A binder at this site had to cover a greasy patch of tryptophan, isoleucine and leucine while also accommodating the charged side chains around it. The target was 2-amino-4-hydroxy-6-hydroxymethyldihydropteridine pyrophosphokinase from Campylobacterota, and the starting design was a 91-residue minibinder. All structures and outcomes here were computed, and none came from an assay.

Target sequence: MKKKLSPTLTLFYYSNFPKKFNNSSKKKYCVTIGIGGNIGNTKKIFDKLILCLKKDVRFTLLMTSPLLKNPPFGFLEQSDFLNGIIRLKTNLCPNAFLKAMQRYEKKFGRKRSFQDAPRTLDIDIIFFDNKKIDTKNLIIPHKNWANRESVIIPLKHMQNN

Starting binder: SWELRFYRRKVKKALKKVKRFLKRVSPVAKSNKKLRIFIQRVELLLNLMMDFMIEQPMSGDKLEQMLDAVKDMHKEVEKYAKEVKKRRKKR

The two are predicted to dock like this:
Amino acid sequence: MKKKLSPTLTLFYYSNFPKKFNNSSKKKYCVTIGIGGNIGNTKKIFDKLILCLKKDVRFTLLMTSPLLKNPPFGFLEQSDFLNGIIRLKTNLCPNAFLKAMQRYEKKFGRKRSFQDAPRTLDIDIIFFDNKKIDTKNLIIPHKNWANRESVIIPLKHMQNN
Amino acid sequence: SWELRFYRRKVKKALKKVKRFLKRVSPVAKSNKKLRIFIQRVELLLNLMMDFMIEQPMSGDKLEQMLDAVKDMHKEVEKYAKEVKKRRKKR
Repeated sequence: MKKKLSPTLTLFYYSNFPKKFNNSSKKKYCVTIGIGGNIGNTKKIFDKLILCLKKDVRFTLLMTSPLLKNPPFGFLEQSDFLNGIIRLKTNLCPNAFLKAMQRYEKKFGRKRSFQDAPRTLDIDIIFFDNKKIDTKNLIIPHKNWANRESVIIPLKHMQNN
Repeated sequence: SWELRFYRRKVKKALKKVKRFLKRVSPVAKSNKKLRIFIQRVELLLNLMMDFMIEQPMSGDKLEQMLDAVKDMHKEVEKYAKEVKKRRKKR
């Protein structure tokens, strides 16, 4: 199922996006992450990520957003991206959580590249409980969470589902 | 609570300011499809920010970042509109 929001923005609804995971958890922190990719198998990669996170004892999945197909924000004409939001609980501190997410990016083939190179999986930390973090390696809330269609649209449609 | 009301008021004022600016830029956008599409995307985003702020509990940090985002979007629209105006006059 899909819903067009504009000529350039489309929401996709399918098995793992959106989804509520019927889990309870005593883990400390509620974390909101953004996921993104621009390669044709991105939905499959996102489904594999969900499976990995379900099996990872460090995390308890709570819910996911629908996926947004969107162009990059700005003047550039680029291939479209798929973006979504995942909410989960963890006992990891912010820096340990960041390292865990970076390992998942590597697992799914993230490469350092020039601006237009294909990517397989990007993971951003959007919110980490109500914490404010402003260091060279980590900014929470993510500094562009409100002004990126790729973040605010899936986030809104997750909460109003 | 007074901090949250202060920041909400500031965000709302900034959103209205950008929306008024977008209306002033519309004539310039008539001759440039890319600018028209960009303005439409900005307006959608401003409406989403307003709805999110009304519908959701917001921390002061989230509101502050939203205010910064609105200010940055204003600057981006202004820059793009100036570039389009400049190119239009050279023809």

The binder's second helix lay along target Glu149, Ile152, Ile153 and Lys156, while its third helix met target Lys132, Pro141 and Trp145. Each step changed the running best and was compared with it.

The first step, R41I, sharply decreased predicted affinity. In the second helix, binder Arg41 had formed a salt bridge with target Glu149. Isoleucine is short and uncharged, so it could not replace that pairing, although the variant's placement was too uncertain to show what it did instead.

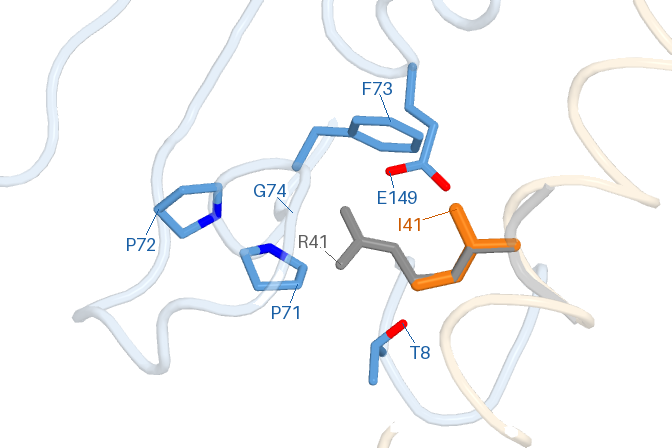
R41I laid onto the earlier pose near target Phe73 and Glu149, with the old side chain gray, the new one orange and target residues blue. Here and below, any dashes link polar atoms that lie close in one sampled model; the description keeps to bonds found in a majority of the models.

R41K+L45N was expected to be a much weaker binder. Binder Leu45, a turn from Arg41, had rested against target Asn147 and Glu149. Lysine kept the charge with a different shape, and asparagine made its neighbor polar. No reliable complex emerged, and neither change could be blamed alone.

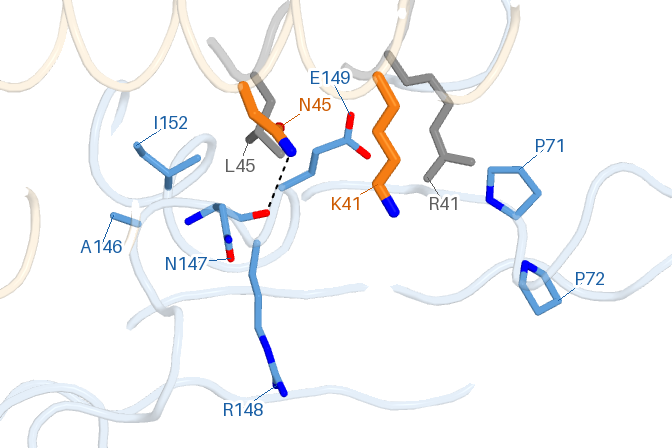
R41K+L45N near target Asn147 and Glu149.

M49A+D51E underperformed in silico. In the second helix, Met49 had touched target Ala146 and Asn147, and Asp51 had lain against target Lys156. Shortening the methionine may have removed useful packing, but the acid grew longer too, and the new binding geometry was uncertain.

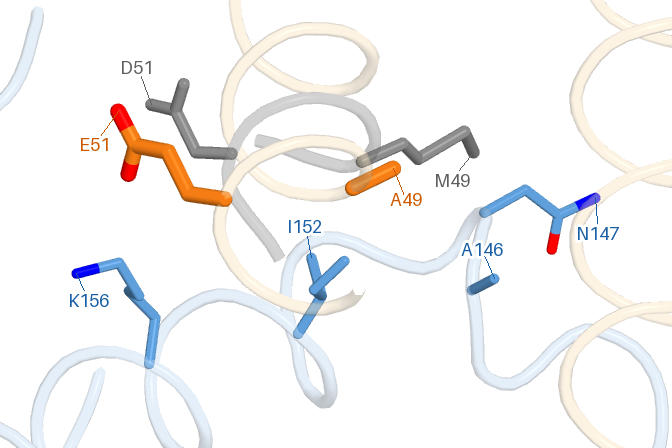
M49A+D51E beside target Ala146, Asn147 and Lys156.

With L48A, predicted affinity increased, giving a new running best. Alanine at this second-helix position touched target Ile152, Ile153 and Lys156, just as leucine had. Binder Asp51 gained a salt bridge to target Lys156 and binder Leu44 reached target Leu5, while some other contacts disappeared. The smaller side chain probably let the helix settle differently.

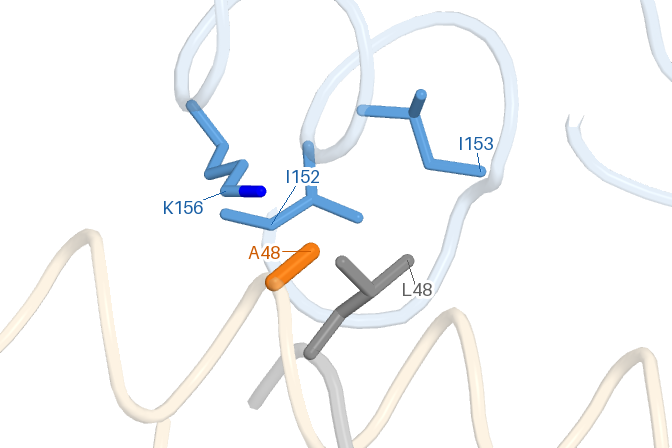
L48A facing target Ile152, Ile153 and Lys156.

D51N+Q56S left predicted affinity about the same and was not kept. Binder Asn51 still leaned on target Lys156 without the salt bridge, and loop residue 56 exchanged a hydrogen bond to target Gln159 for a glancing contact. Neither polar interaction seemed essential here.

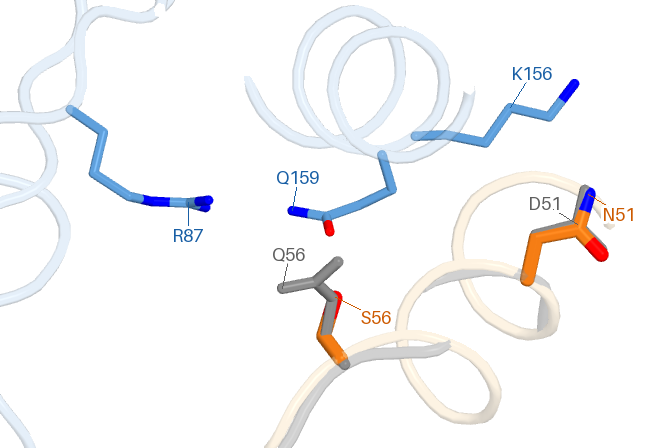
D51N+Q56S near target Lys156 and Gln159.

The predicted effect of R41S was strongly negative. Serine offered neither the reach nor the charge for a salt bridge to target Glu149. That was a plausible cause, though the variant could not be positioned with confidence.

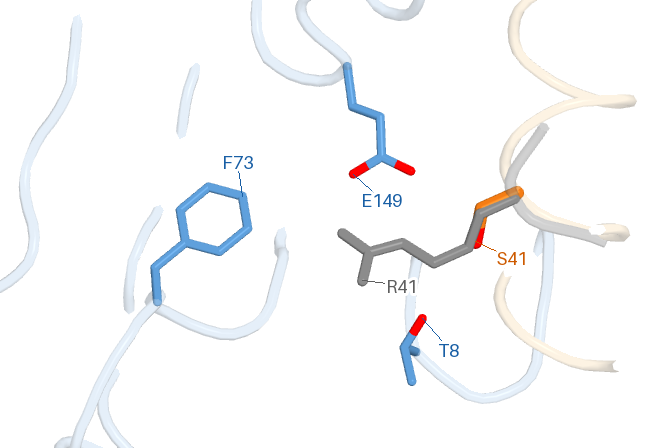
R41S overlaid on the earlier pose, near target Thr8, Phe73 and Glu149.

R41K+A48F was computed to be highly unfavorable. Binder Lys41 preserved the bridge to target Glu149. Binder Phe48 lost target Ile152 and reached target His157, and the bridge from binder Asp51 disappeared. The ring may have propped the helix away, but a cost from the lysine could not be excluded.

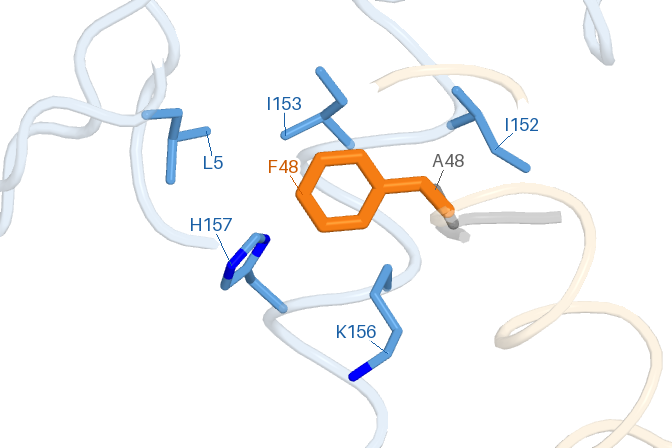
A48F among target Ile152, Ile153, Lys156 and His157.

Predicted affinity fell steeply with D51N+S59P. Binder Ser59, in the loop between the contacting helices, had touched target Asn130, and the variant yielded no trustworthy arrangement. Because D51N had been tolerated alongside Q56S, suspicion fell on proline, which restricts the backbone.

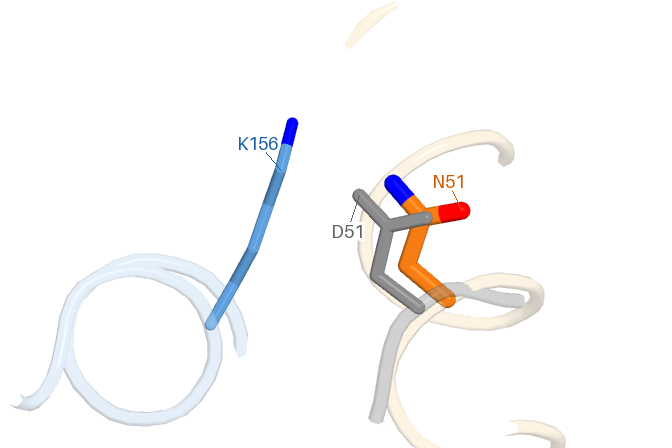
D51N beside target Lys156.

L45D underperformed severely in silico. Binder Leu45 had lain against target Glu149, so aspartate would have brought two negative charges together. Repulsion was a reasonable inference, with no dependable structure to confirm it.

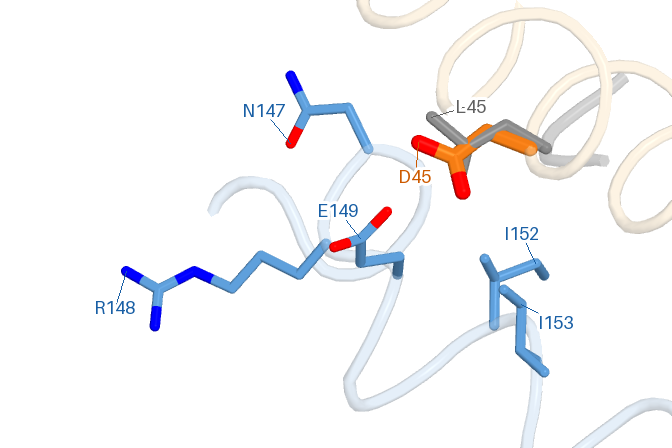
L45D near target Asn147, Glu149 and Ile152.

A48V+E55S was computed to be roughly neutral, and the running best stood. Binder Val48 kept alanine's partners, suggesting room for a little extra bulk. Binder Glu55 had only grazed target Lys156 and Gln159, so serine's lack of a lasting contact apparently cost little.

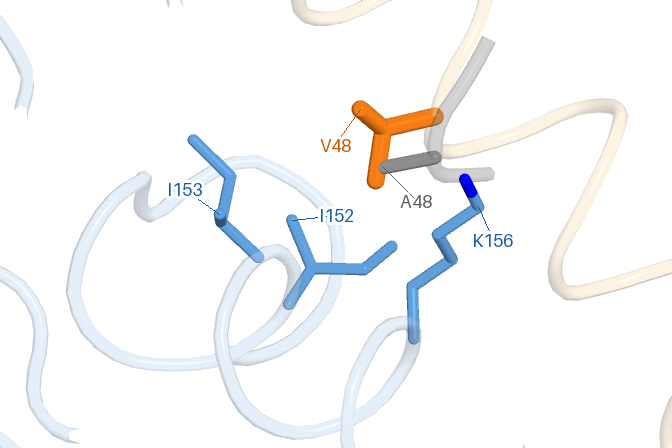
A48V against target Ile152, Ile153 and Lys156.

F52Y+K62Q outperformed the running best in silico and was carried forward. In the second helix, Tyr52 retained the aromatic packing against target Trp145, Ile152 and Leu155 but lost target Phe127. In the third, Gln62 touched target Phe127 and Trp145 as lysine had, and loop residue Met58 regained target Trp145. Removing a charge beside those rings may have helped, though the changes were not tested separately.

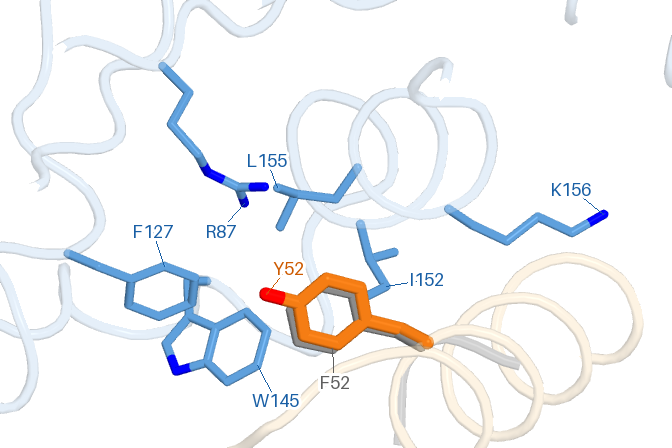
F52Y among target Phe127, Trp145, Ile152 and Leu155.

Q65Y greatly decreased predicted affinity. In the third helix, Gln65 had hydrogen-bonded to target Trp145. Tyrosine spread across target Lys132, Pro141 and Trp145 without that bond, and contacts shifted elsewhere. Added surface apparently did not compensate for losing a well-placed polar group.

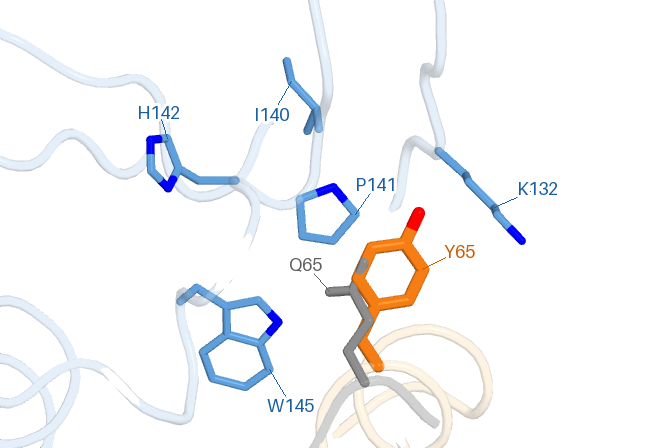
Q65Y beside target Lys132, Pro141 and Trp145.

L45T+A69G had a positive predicted effect and became the running best. Binder Thr45 kept only target Asn147, giving up target Glu149 and Ile152. In the third helix, Gly69 merely brushed target Asn147, where alanine had met both it and target Ala146. These reduced contacts did not explain the gain, although relief of crowding was possible.

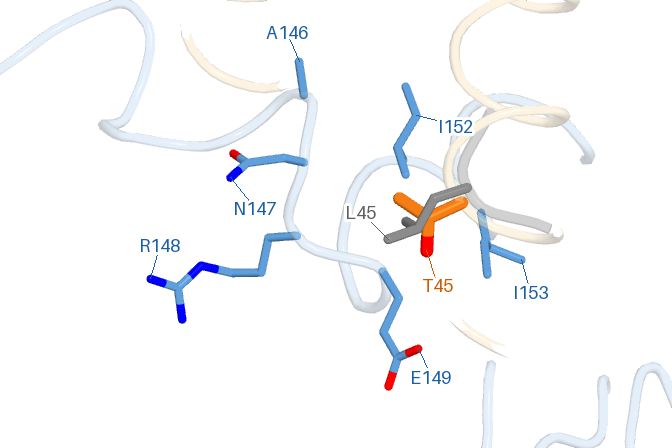
L45T near target Asn147, Glu149 and Ile152.

The M66W variant was expected to bind far more weakly. Tryptophan at this third-helix position touched target Trp145 and Ala146, as methionine had, but binder Ala48 lost target Ile152 and binder Met49 lost target Ala146. The large, rigid ring probably disturbed the neighboring helix's fit.

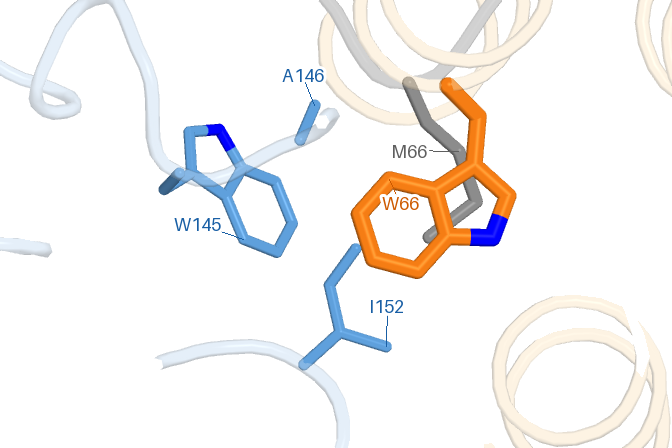
M66W against target Trp145 and Ala146.

S59Q+M66V was computed to be unfavorable. Binder Gln59 made fuller contact with target Asn130, and binder Val66 kept methionine's partners. However, binder Asp61 lost its salt bridge to target Lys132, and binder Gln62 left target Phe127. Either change could have shifted the start of the third helix.

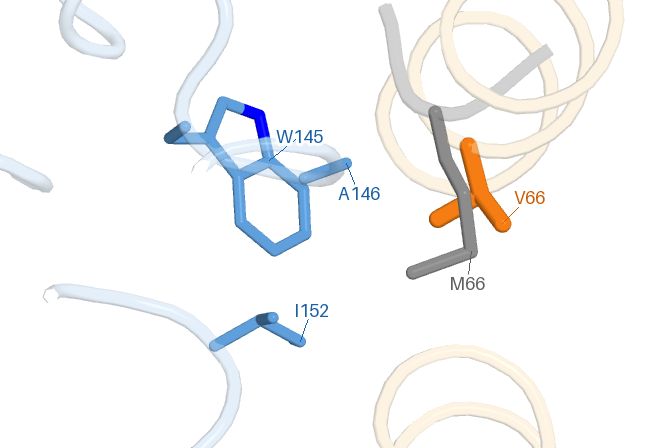
M66V near target Trp145, Ala146 and Ile152.

F38V+T45Y brought a large decrease in predicted affinity. Both second-helix positions gained contacts: Val38 reached target Phe73, and Tyr45 hydrogen-bonded to the backbone of target Ala146. Meanwhile, binder Tyr52 lost target Ile152, and binder Met49 and Met73 lost target Asn147. Bulk at position 45 may have displaced more valuable packing.

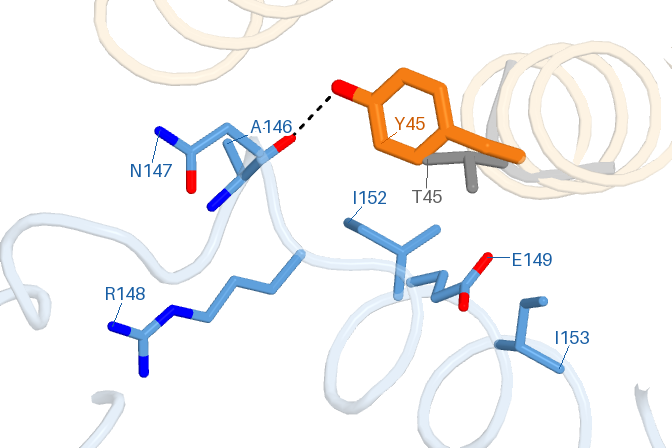
T45Y among target Ala146, Asn147, Glu149 and Ile152.

For L44F+M49Q, the predicted effect was negative. In the second helix, Phe44 extended beyond target Leu5 to target Ser6 and Leu9. Binder Gln49 hydrogen-bonded to the backbone of target Ala146 but lost target Asn147. Burying a polar amide may have cost more than the bond repaid, or the ring may have fitted poorly.

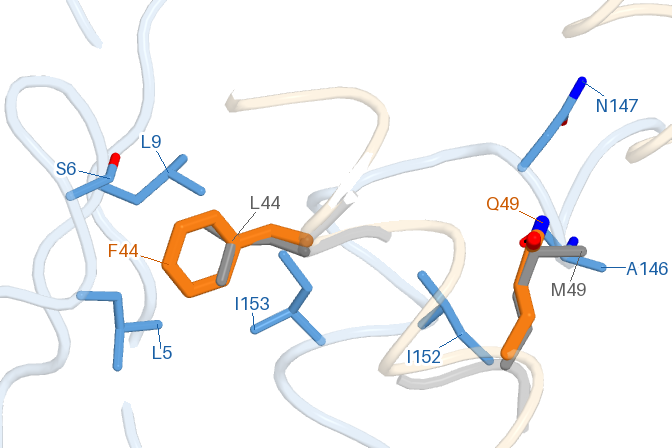
L44F+M49Q near target Leu5, Leu9, Ala146 and Asn147.

L44V+Q65T was expected to be a stronger binder and was kept. Binder Val44 touched target Leu9 and Ile153 as well as Leu5, and binder Thr65 preserved the hydrogen bond to target Trp145. Binder Gln40 and Met49 gained target Pro7 and Ile152, respectively, while binder Asp61 lost its salt bridge. Together, the compact side chains may have allowed a closer fit.

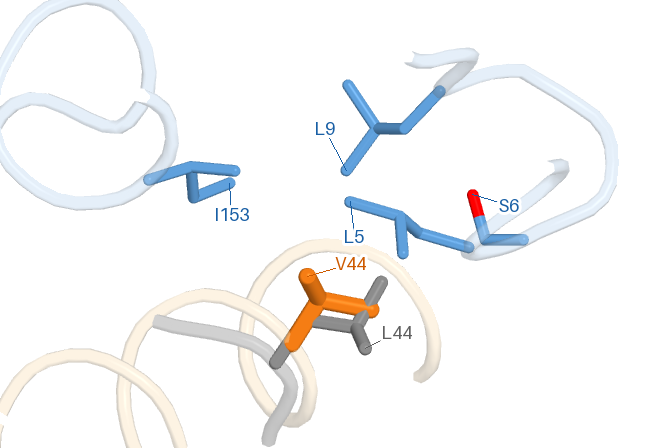
L44V beside target Leu5, Leu9 and Ile153.

That design was the overall best, carrying L44V+L45T+L48A+F52Y+K62Q+Q65T+A69G. It far outperformed the start in silico, and its interface was modelled with confidence.

Final binder: SWELRFYRRKVKKALKKVKRFLKRVSPVAKSNKKLRIFIQRVEVTLNAMMDYMIEQPMSGDQLETMLDGVKDMHKEVEKYAKEVKKRRKKR

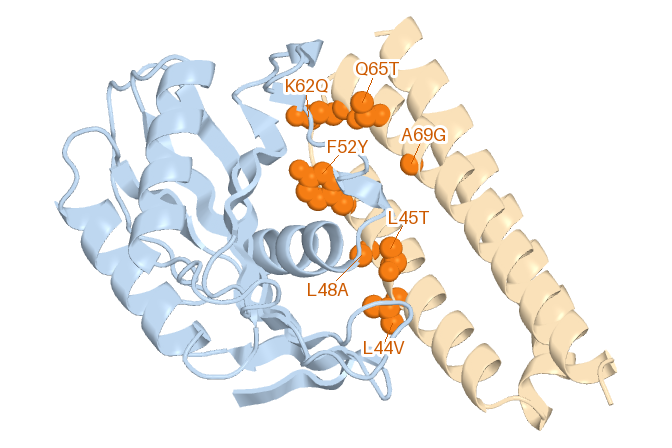
The final complex, with the target pale blue, the binder pale orange and side chains that differ from the start as orange spheres.

Taken together, the predictions favored arginine at binder position 41, pairing with target Glu149 and, in the final model, also engaging target Phe73 and the backbone of target Pro71. Along the same helix they favored compact side chains: valine at 44, threonine at 45 and alanine at 48, where valine also seemed tolerable. Binder Tyr52, Met49 and Met66 covered the hydrophobic surface around target Trp145, Ala146 and Ile152 with an aromatic ring and flexible nonpolar chains. On the third helix, the preferred design had neutral glutamine at 62, a small hydrogen-bonding partner for target Trp145 at 65, and glycine at 69, whose backbone bonded to target Asn147. Apart from L48A, the retained changes arrived in pairs, so their individual value remained uncertain.

The predictions argued against replacing binder Arg41, putting an acid at 45, or placing large rings at 65 or 66. Less directly, paired changes counted against rings at 45 and 48, proline at 59, and replacing Met49. Several variants gained contacts yet lost predicted affinity, suggesting that a side chain was most useful when it let both helices sit comfortably on the target.